# Designing a minibinder against aminodeoxychorismate lyase

The target is aminodeoxychorismate lyase from *Pseudomonas*.

Target sequence: MLAGIKHLNRLEQVIARAEWQDTEHAEGLMLDMSGRVIEGIFSNLFLVSNGLLLTADLSRCGVAGVMRAEVLAQAQALGVPVAVADISLEQLQQADEVFVCNSVYGIWPVRGCAAMSWPVGPLTRKLQGIVRALLDI

Starting binder sequence: MIIRLYDKNGNLVSEVDATDAKTIMEAIERGVREARRIFRDMGLLPGEPDLYFQPLKSGLIMLLVMTAGDSEVVIRMDITKEELASQ

The two are predicted to dock like this:
């Protein structure tokens, strides 16, 4: 389940109390659908890999695009290289940090998805603080 | 659709009417807003939750987790595969 996260067995207990009886690893189609939900809910998914900030090129129009653009601009101001490209499952799996953003809530770290897990990393925390200050939340 | 929010023990703690949402993503966002209201009523905001996703053959479990001292407060949303496919 959520391997490598401290307190993982508490979260496994929460999942196990669900009435769903599916204990097998998620198939690629279901993981892809879940990735679309993650990106759609929060406008943009970001990952950090080897000092590079990567986000998908399927960003939403309008207000959602404003926060995505702000996150990219702030990363560049910190000297972090940025790229916009399709995100593969392999890239997500090997990422150092994963987070989402939107203009209402700012930045939320993604700590786990299926057997994948990520720490709340230093770039996520730094950008989260900057964005929180900009949203005055 | 109706977004159902559960606590860490599987007890239903809230339901959100999202029948007029245009997409599953709009519906889930309403659930996230309700989860934040619950966290606020518990004195946990303005903190940000950590997100966990567990894809299953039957759907998706989404967890929002707030740390409060040595404990974690969890809100769980269950989204069926039919609901995920409906967008």
């Amino acid at each position: 389940m959520l391997a490598g996260i401290k307190h993982l067995n508490r979260l496994e207990q929460v999942i196990a109390r669900a009435e769903w009886q599916d204990t097998e690893h998620a198939e690629g189609l279901m993981l892809d659908m879940s990735g679309r939900v993650i990106e759609g809910i929060f406008s943009n998914l970001f990952l950090v890999s080897n000092g590079l900030l990567l986000t998908a090129d399927l960003s939403r129009c309008g207000v959602a695009g404003v926060m995505r653009a702000e996150v990219l601009a702030q990363a560049q101001a910190l000297g972090v290289p940025v790229a916009v490209a399709d995100i593969s499952l392999e890239q997500l799996q090997q990422a150092d940090e994963v987070f989402v953003c939107n203009s209402v809530y700012g930045i939320w770290p993604v700590r786990g998805c299926a057997a994948m897990s990520w720490p709340v990393g230093p770039l996520t925390r730094k950008l989260q603080g900057i964005v929180r200050a900009l949203l005055d939340i | 659709m109706i977004i159902r929010l559960y606590d860490k023990n599987g007890n239903l703690v809230s339901e959100v009417d999202a029948t007029d949402a245009k997409t599953i993503m709009e519906a889930i966002e309403r659930g996230v807003r309700e989860a934040r209201r619950i966290f606020r009523d518990m004195g946990l905001l303005p903190g940000e939750p950590d997100l966990y996703f567990q894809p299953l053959k039957s759907g998706l479990i989404m967890l929002l987790v707030m740390t409060a001292g040595d404990s974690e407060v969890v809100i769980r949303m269950d989204i069926t595969k039919e609901e995920l496919a409906s967008q």

All structures and binding outcomes here are computed predictions, not measurements.

## Strand 3 and its surroundings

The first design carries L51Y, in binder strand 3. The original leucine rests against target F42, W108 and V110, and its backbone hydrogen-bonds to that of target P109 and R111.

With L51Y, the binder is predicted to hold the target far more loosely. The tyrosine keeps those contacts and reaches target V100, while contacts made by binder helix 1 and E48 rearrange. This hydrophobic site may accommodate a larger, hydroxyl-bearing ring only at a cost. The starting design remains the incumbent, the best so far and the basis for the next design.

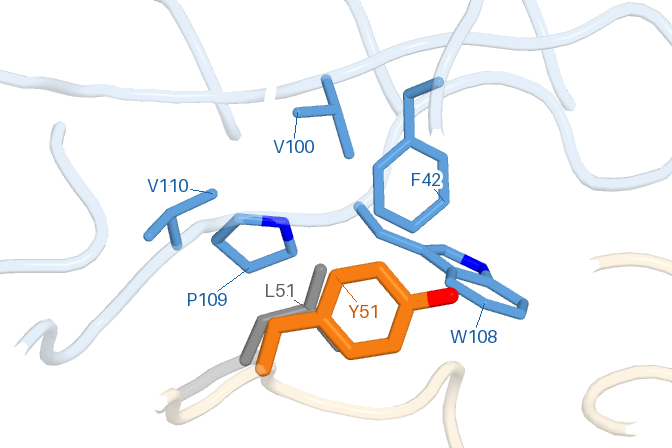
L51Y, with the old side chain gray, the new one orange, and target F42, V100, W108, P109 and V110 blue. These views use one predicted model apiece and draw its polar contacts as dashes; the text goes by what most predictions agree on, which may be fewer bonds.

The next design pairs P46W with F53I. Binder P46, in a loop, hydrogen-bonds through its backbone to target R132. Binder F53, in strand 3, sits in a pocket of target I38, F42, V110 and C113, and pairs its backbone with target G112 and A114.

Predicted affinity worsens, and both mutations are dropped. W46 finds no steady partner, while I53 keeps the backbone pairing but loses target I38 and V110. Isoleucine probably underfills the pocket, although either mutation could be responsible.

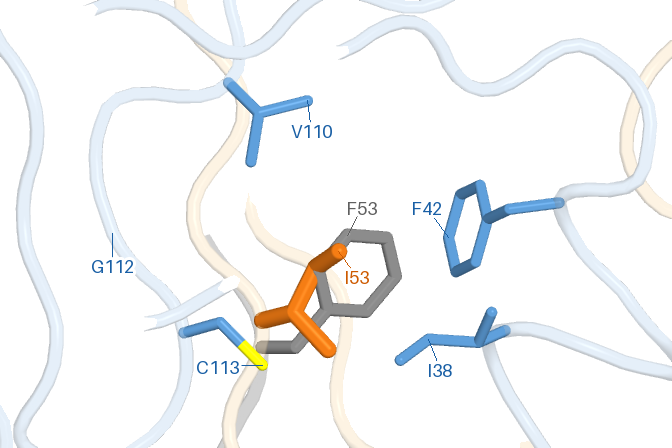
F53I beside target I38, F42, V110, G112 and C113.

V32I enlarges a valine in binder helix 1 that touches target Y105 and W108.

The mutation spares predicted affinity. Isoleucine keeps both contacts and adds target F42, so there appears to be room for an extra methyl group but little reward for it. The incumbent keeps V32.

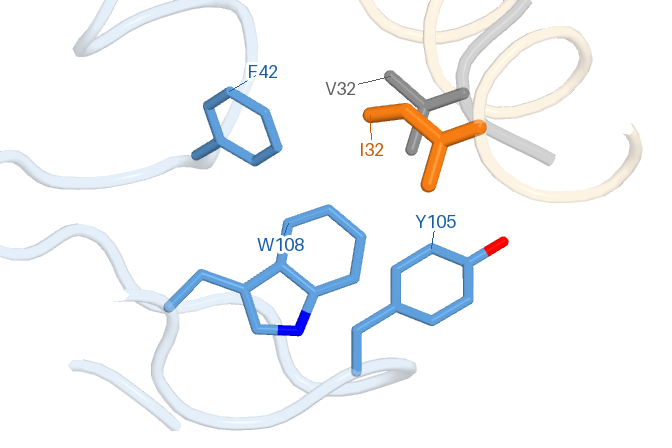
V32I with target F42, Y105 and W108.

F53S puts a small polar side chain in place of the binder ring that lies among target I38, F42, V110 and C113.

F53S is expected to weaken binding greatly. The binder can no longer be placed reliably on the target, which suggests that burying this ring helps anchor the complex. The incumbent stands.

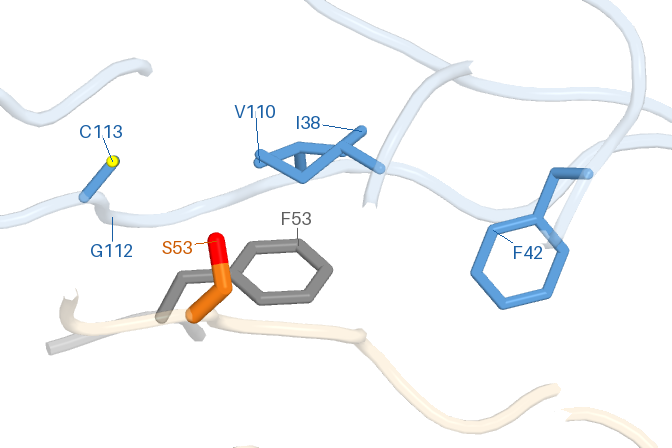
F53S laid onto the earlier pose, among target I38, F42, V110 and C113.

F53Y adds a hydroxyl to the same ring. It comes with K57R, at a binder loop lysine that contacts target D22 and forms a salt bridge with target E24.

For the modelled complex, the pair is a strongly affinity-reducing change and is discarded. No dependable binding geometry emerges. Arginine preserves the charge, so a hydroxyl in the hydrophobic pocket is the likelier problem, but this design cannot separate the two.

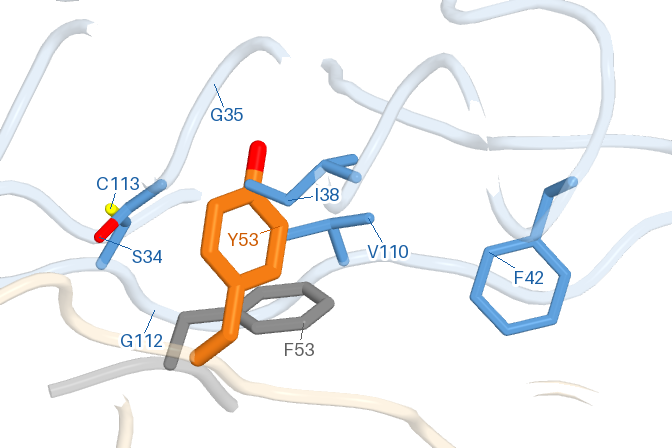
F53Y laid onto the earlier pose, near target I38, F42, V110 and C113.

## Around the loops flanking strand 3

E29R and E48R reverse two binder charges. E29, in helix 1, only grazes target Y105. E48, in the loop before strand 3, lies against target W108 and Q128 and forms a salt bridge with target R132.

This binder is predicted to bind far more loosely, and its placement is uncertain. Repulsion between binder R48 and target R132 is a plausible cause, though E29R may contribute. Neither mutation is kept.

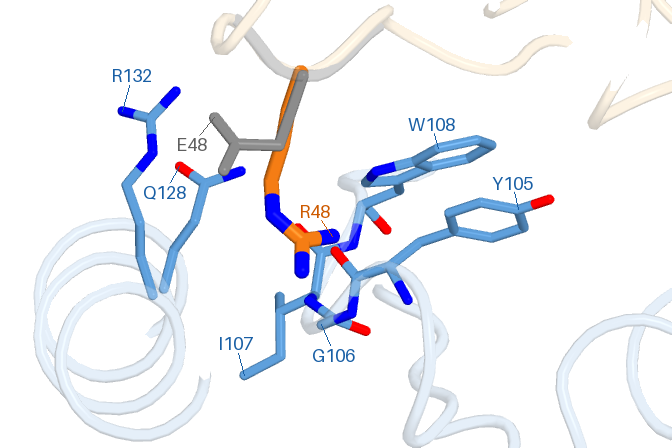
E48R laid onto the earlier pose, near target W108, Q128 and R132.

D41E and E48D alter side-chain length while preserving charge. Binder D41, in helix 1, has no lasting target contact, whereas E48 meets target W108, Q128 and R132.

Predicted affinity improves, and this design becomes the incumbent. D48 retains the salt bridge to target R132 and makes hydrogen bonds to target W108 and Q128, while binder E41 still has no partner. The shorter acid may position its carboxylate better among these hydrogen-bond donors, but the gain can be assigned only to the pair.

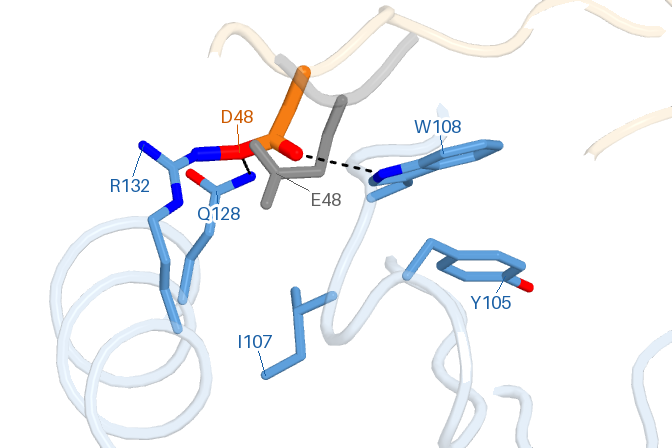
E48D with target Y105, I107, W108, Q128 and R132.

F53D and L56F come next. In the new incumbent, binder F53 touches target I38, V110 and C113, and binder L56, in the loop after strand 3, leans on target W20.

The mutations severely compromise predicted affinity, leaving no trustworthy model of the complex. Burying a carboxylate among nonpolar groups is costly and could explain the loss, although the effect of L56F is unresolved. Both are dropped.

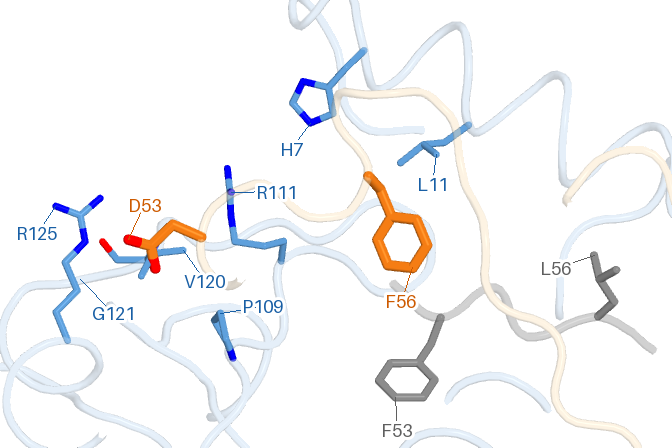
F53D and L56F laid onto the earlier pose, with target H7, L11, P109, R111 and V120.

K8F and P49D change two binder loops. K8 lightly brushes target V14 and R17, and P49 rests on target W108.

The pair is expected to weaken binding greatly and is not kept. With the binder's position unresolved, contacts cannot explain why. Aspartate may sacrifice both the rigidity of proline and its nonpolar contact with the tryptophan, but K8F cannot be excluded.

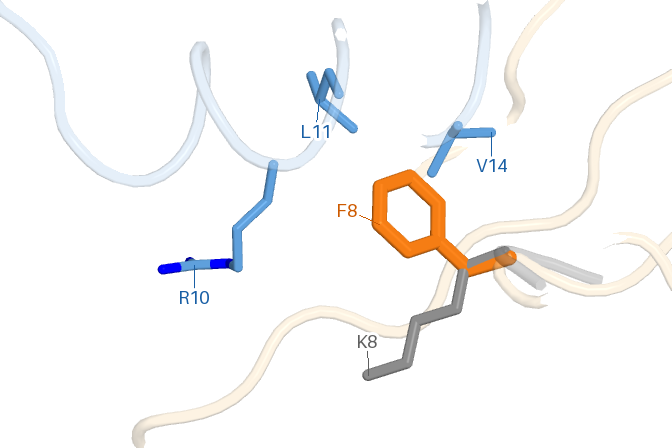
K8F laid onto the earlier pose, near target R10, L11 and V14.

L56V shortens the binder loop residue that lies against target W20.

For the modelled complex, L56V is a strongly affinity-enhancing change. The valine itself only skims target D22 and A26, but binder helix 1 repacks: I28 moves from target I41 to target F42 and W108, and I24 picks up target I41. Binder M25 and V32 lose target I41 and Y105, respectively. The benefit is probably indirect, with a smaller, beta-branched residue letting the binder settle differently. L56V joins D41E and E48D in the incumbent.

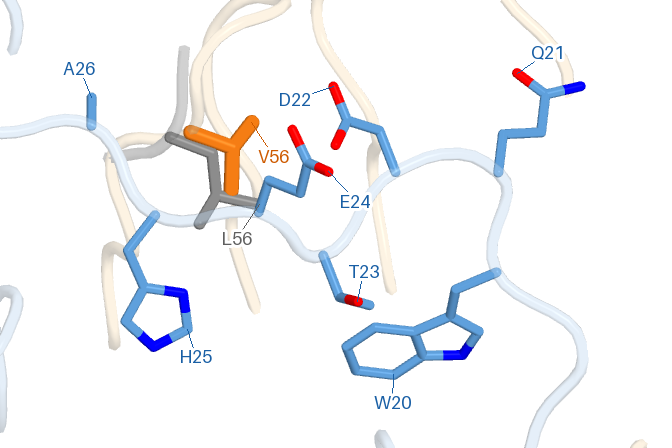
L56V beside the target segment from W20 to A26.

## Helix 1 and strands 3 to 5

M25L alters a binder helix 1 residue touching target F42, and the accompanying V65Q alters a strand 4 residue touching target R10.

This binder is predicted to bind about as well as the incumbent, which stays. L25 preserves the F42 contact, while Q65 trades R10 for packing and a hydrogen bond with target H7. Binder L63 and V74 also gain target I15 and L11, respectively. These exchanges seem to balance, so a new hydrogen bond need not bring a net gain.

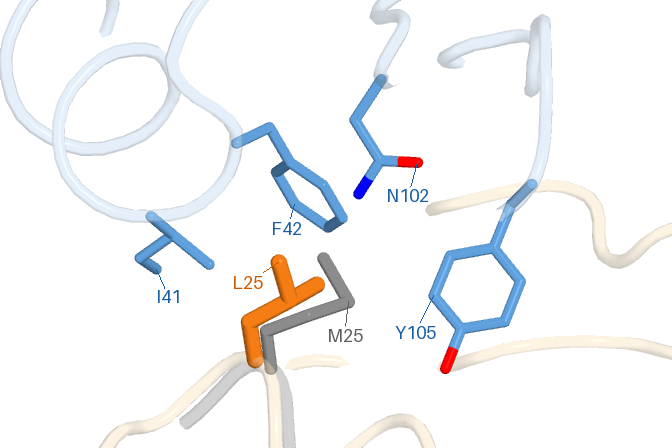
M25L with target I41, F42, N102 and Y105.

F53T is combined with R76T. Binder F53 occupies its pocket of target I38, F42, V110 and C113, while binder R76, in strand 5, makes only glancing contact with target I15 and W20.

Predicted affinity worsens sharply, and the pair is dropped. T53 keeps its backbone bonds but packs against only target I38, and T76 has no steady contact. The binder shifts, and its L51 loses target W108. An underfilled pocket is the likelier cause, since R76 had little contact to lose.

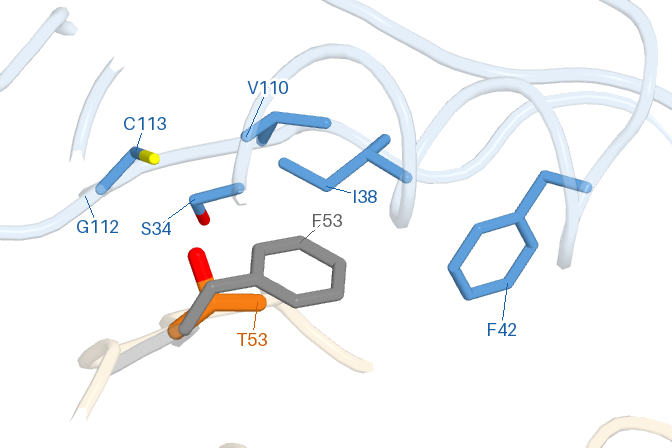
F53T among target I38, F42, V110 and C113.

M62V and E72W lie in binder strands 4 and 5. M62 presses against target F42, and E72 forms a salt bridge with target R10.

The mutations severely compromise predicted affinity, and no reliable arrangement of the partners is found. Valine may fall short of F42, and tryptophan cannot form the salt bridge; either loss could matter. The incumbent is unchanged.

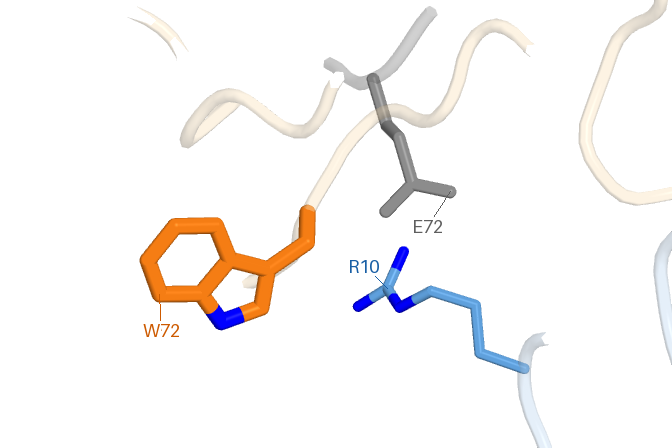
E72W laid onto the earlier pose, beside target R10.

E29S shortens a binder helix 1 residue that now lies against target Y105. With it, F53H puts an imidazole in the pocket lined by target I38, F42, V110 and C113.

The pair is expected to weaken binding greatly and is discarded. The binder's placement is again uncertain. Histidine is aromatic but may be too small and polar for this pocket, though E29S could share the responsibility.

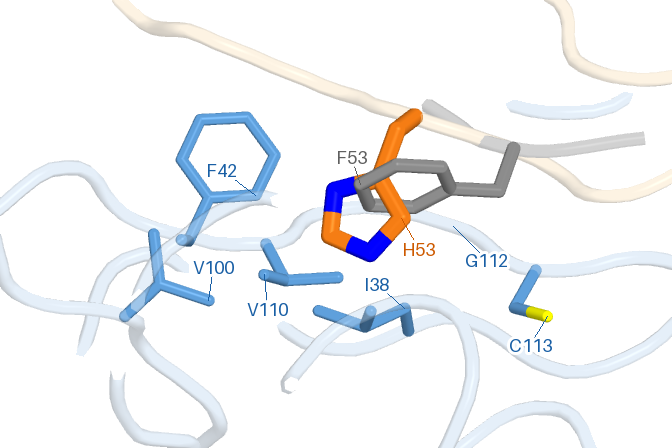
F53H laid onto the earlier pose, near target I38, F42, V100, V110 and C113.

## Strand 3 at positions 53 and 54

F53Y now appears with Q54L. Binder F53 sits in its hydrophobic pocket, while its neighbor Q54 scarcely reaches target L11 and A114.

For the modelled complex, this is a strongly affinity-reducing change and is not kept. L54 gains target I15 and W20, and Y53 exchanges target I38 for I41. The binder shifts: its V32 gains target Y105 and W108 and its R33 gains target V104, but its M25 and I28 lose target F42, and I28 also loses W108. The new contacts apparently cannot make up for the displaced packing.

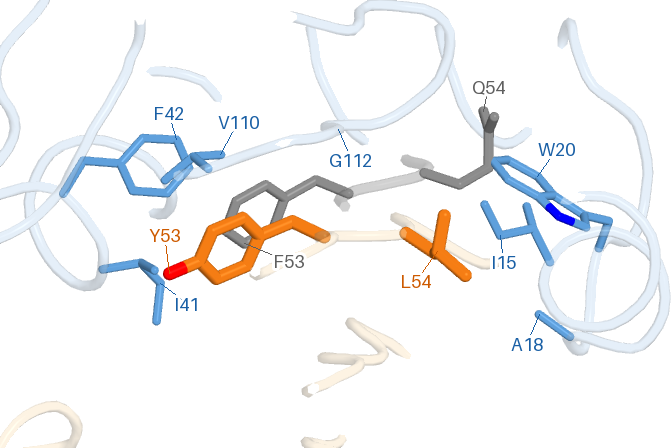
F53Y and Q54L with target I15, W20, I41, F42 and V110.

F53Y alone adds just a hydroxyl to the binder ring held by target I38, F42, V110 and C113.

With this mutation, the binder is predicted to bind far more loosely and has no well-defined position. Tyrosine is thus sufficient for a large loss, which supports the reading of both earlier pairs containing it. The pocket probably lacks room or a hydrogen-bond partner for the hydroxyl. F53 stays.

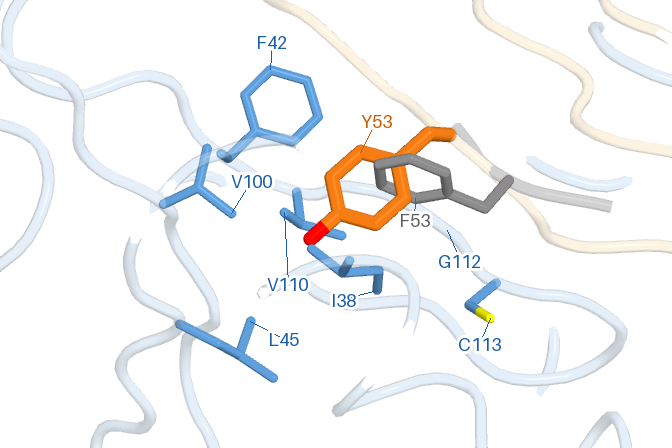
F53Y laid onto the earlier pose, among target I38, F42, L45, V100, V110 and C113.

Q54E places a charge on the binder residue that marginally contacts target L11 and A114.

Predicted affinity is maintained. The glutamate only grazes target A114, so its charge can presumably remain in water. The incumbent keeps Q54.

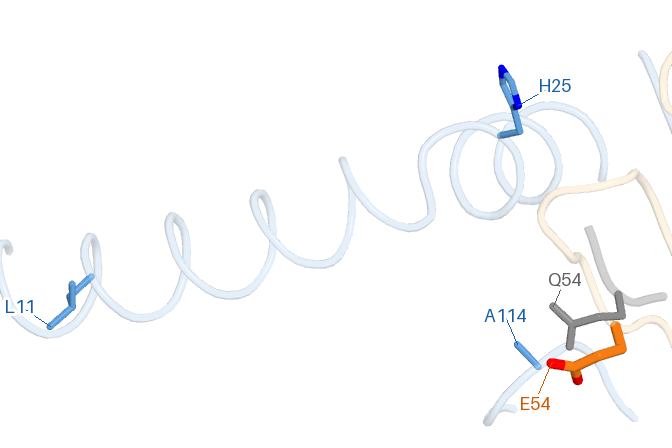
Q54E with target L11, H25 and A114.

F53Q substitutes a flexible amide for the binder ring that contacts target I38, F42, V110 and C113.

The mutation severely compromises predicted affinity and is dropped. Q53 keeps the backbone bonds to target G112 and A114, but its side-chain packing disappears and the binder shifts. Backbone pairing seems insufficient without a filled pocket.

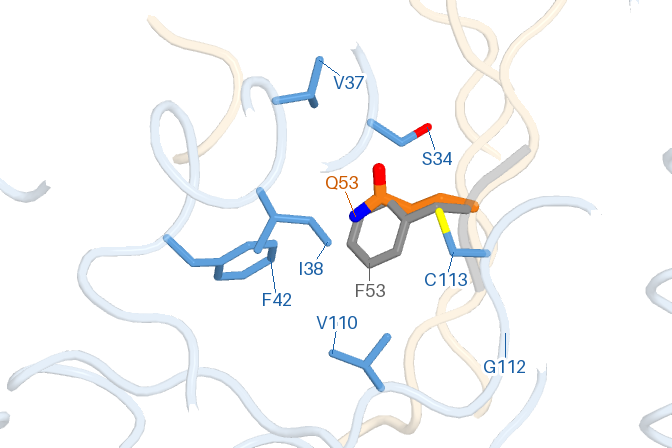
F53Q among target I38, F42, V110, G112 and C113.

## The whole interface

The best design carries D41E, E48D and L56V. It is predicted to bind far better than the starting design, and its interface is modelled with confidence.

Final binder sequence: MIIRLYDKNGNLVSEVDATDAKTIMEAIERGVREARRIFREMGLLPGDPDLYFQPVKSGLIMLLVMTAGDSEVVIRMDITKEELASQ

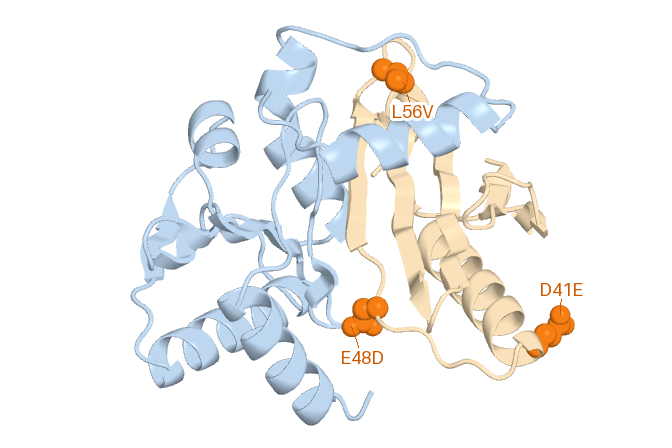
The final complex, with the target pale blue, the binder pale orange, and the side chains changed by D41E, E48D and L56V as orange spheres.

The predictions favor a binder whose strand 3 pairs with the backbone of target P109, R111, G112 and A114 and supplies closely fitting hydrophobic side chains. Binder position 53 calls for phenylalanine. Serine, tyrosine and glutamine each cause large predicted losses alone, and designs containing isoleucine, aspartate, threonine or histidine there also fare worse, though each has a second mutation. At binder position 51, leucine is much preferred to tyrosine.

Around this strand, the favored design covers target F42 and W108 with nonpolar binder residues M25, I28, P49, M62 and L64. Acidic binder residues D48, D50 and E72 meet target R132, R111 and R10, respectively. Aspartate at binder position 48 is favored in combination with E41, and valine at 56 gives the clearest single gain despite little direct contact. V32I, Q54E and the M25L and V65Q pair are tolerated without predicted benefit.

The predictions argue against shrinking binder F53 or adding polar groups at positions 51 and 53. Less certainly, because the evidence comes from paired mutations, they also disfavor a positive charge at binder position 48, an acid in place of P49, a shorter side chain at 62 and the loss of the acid at 72.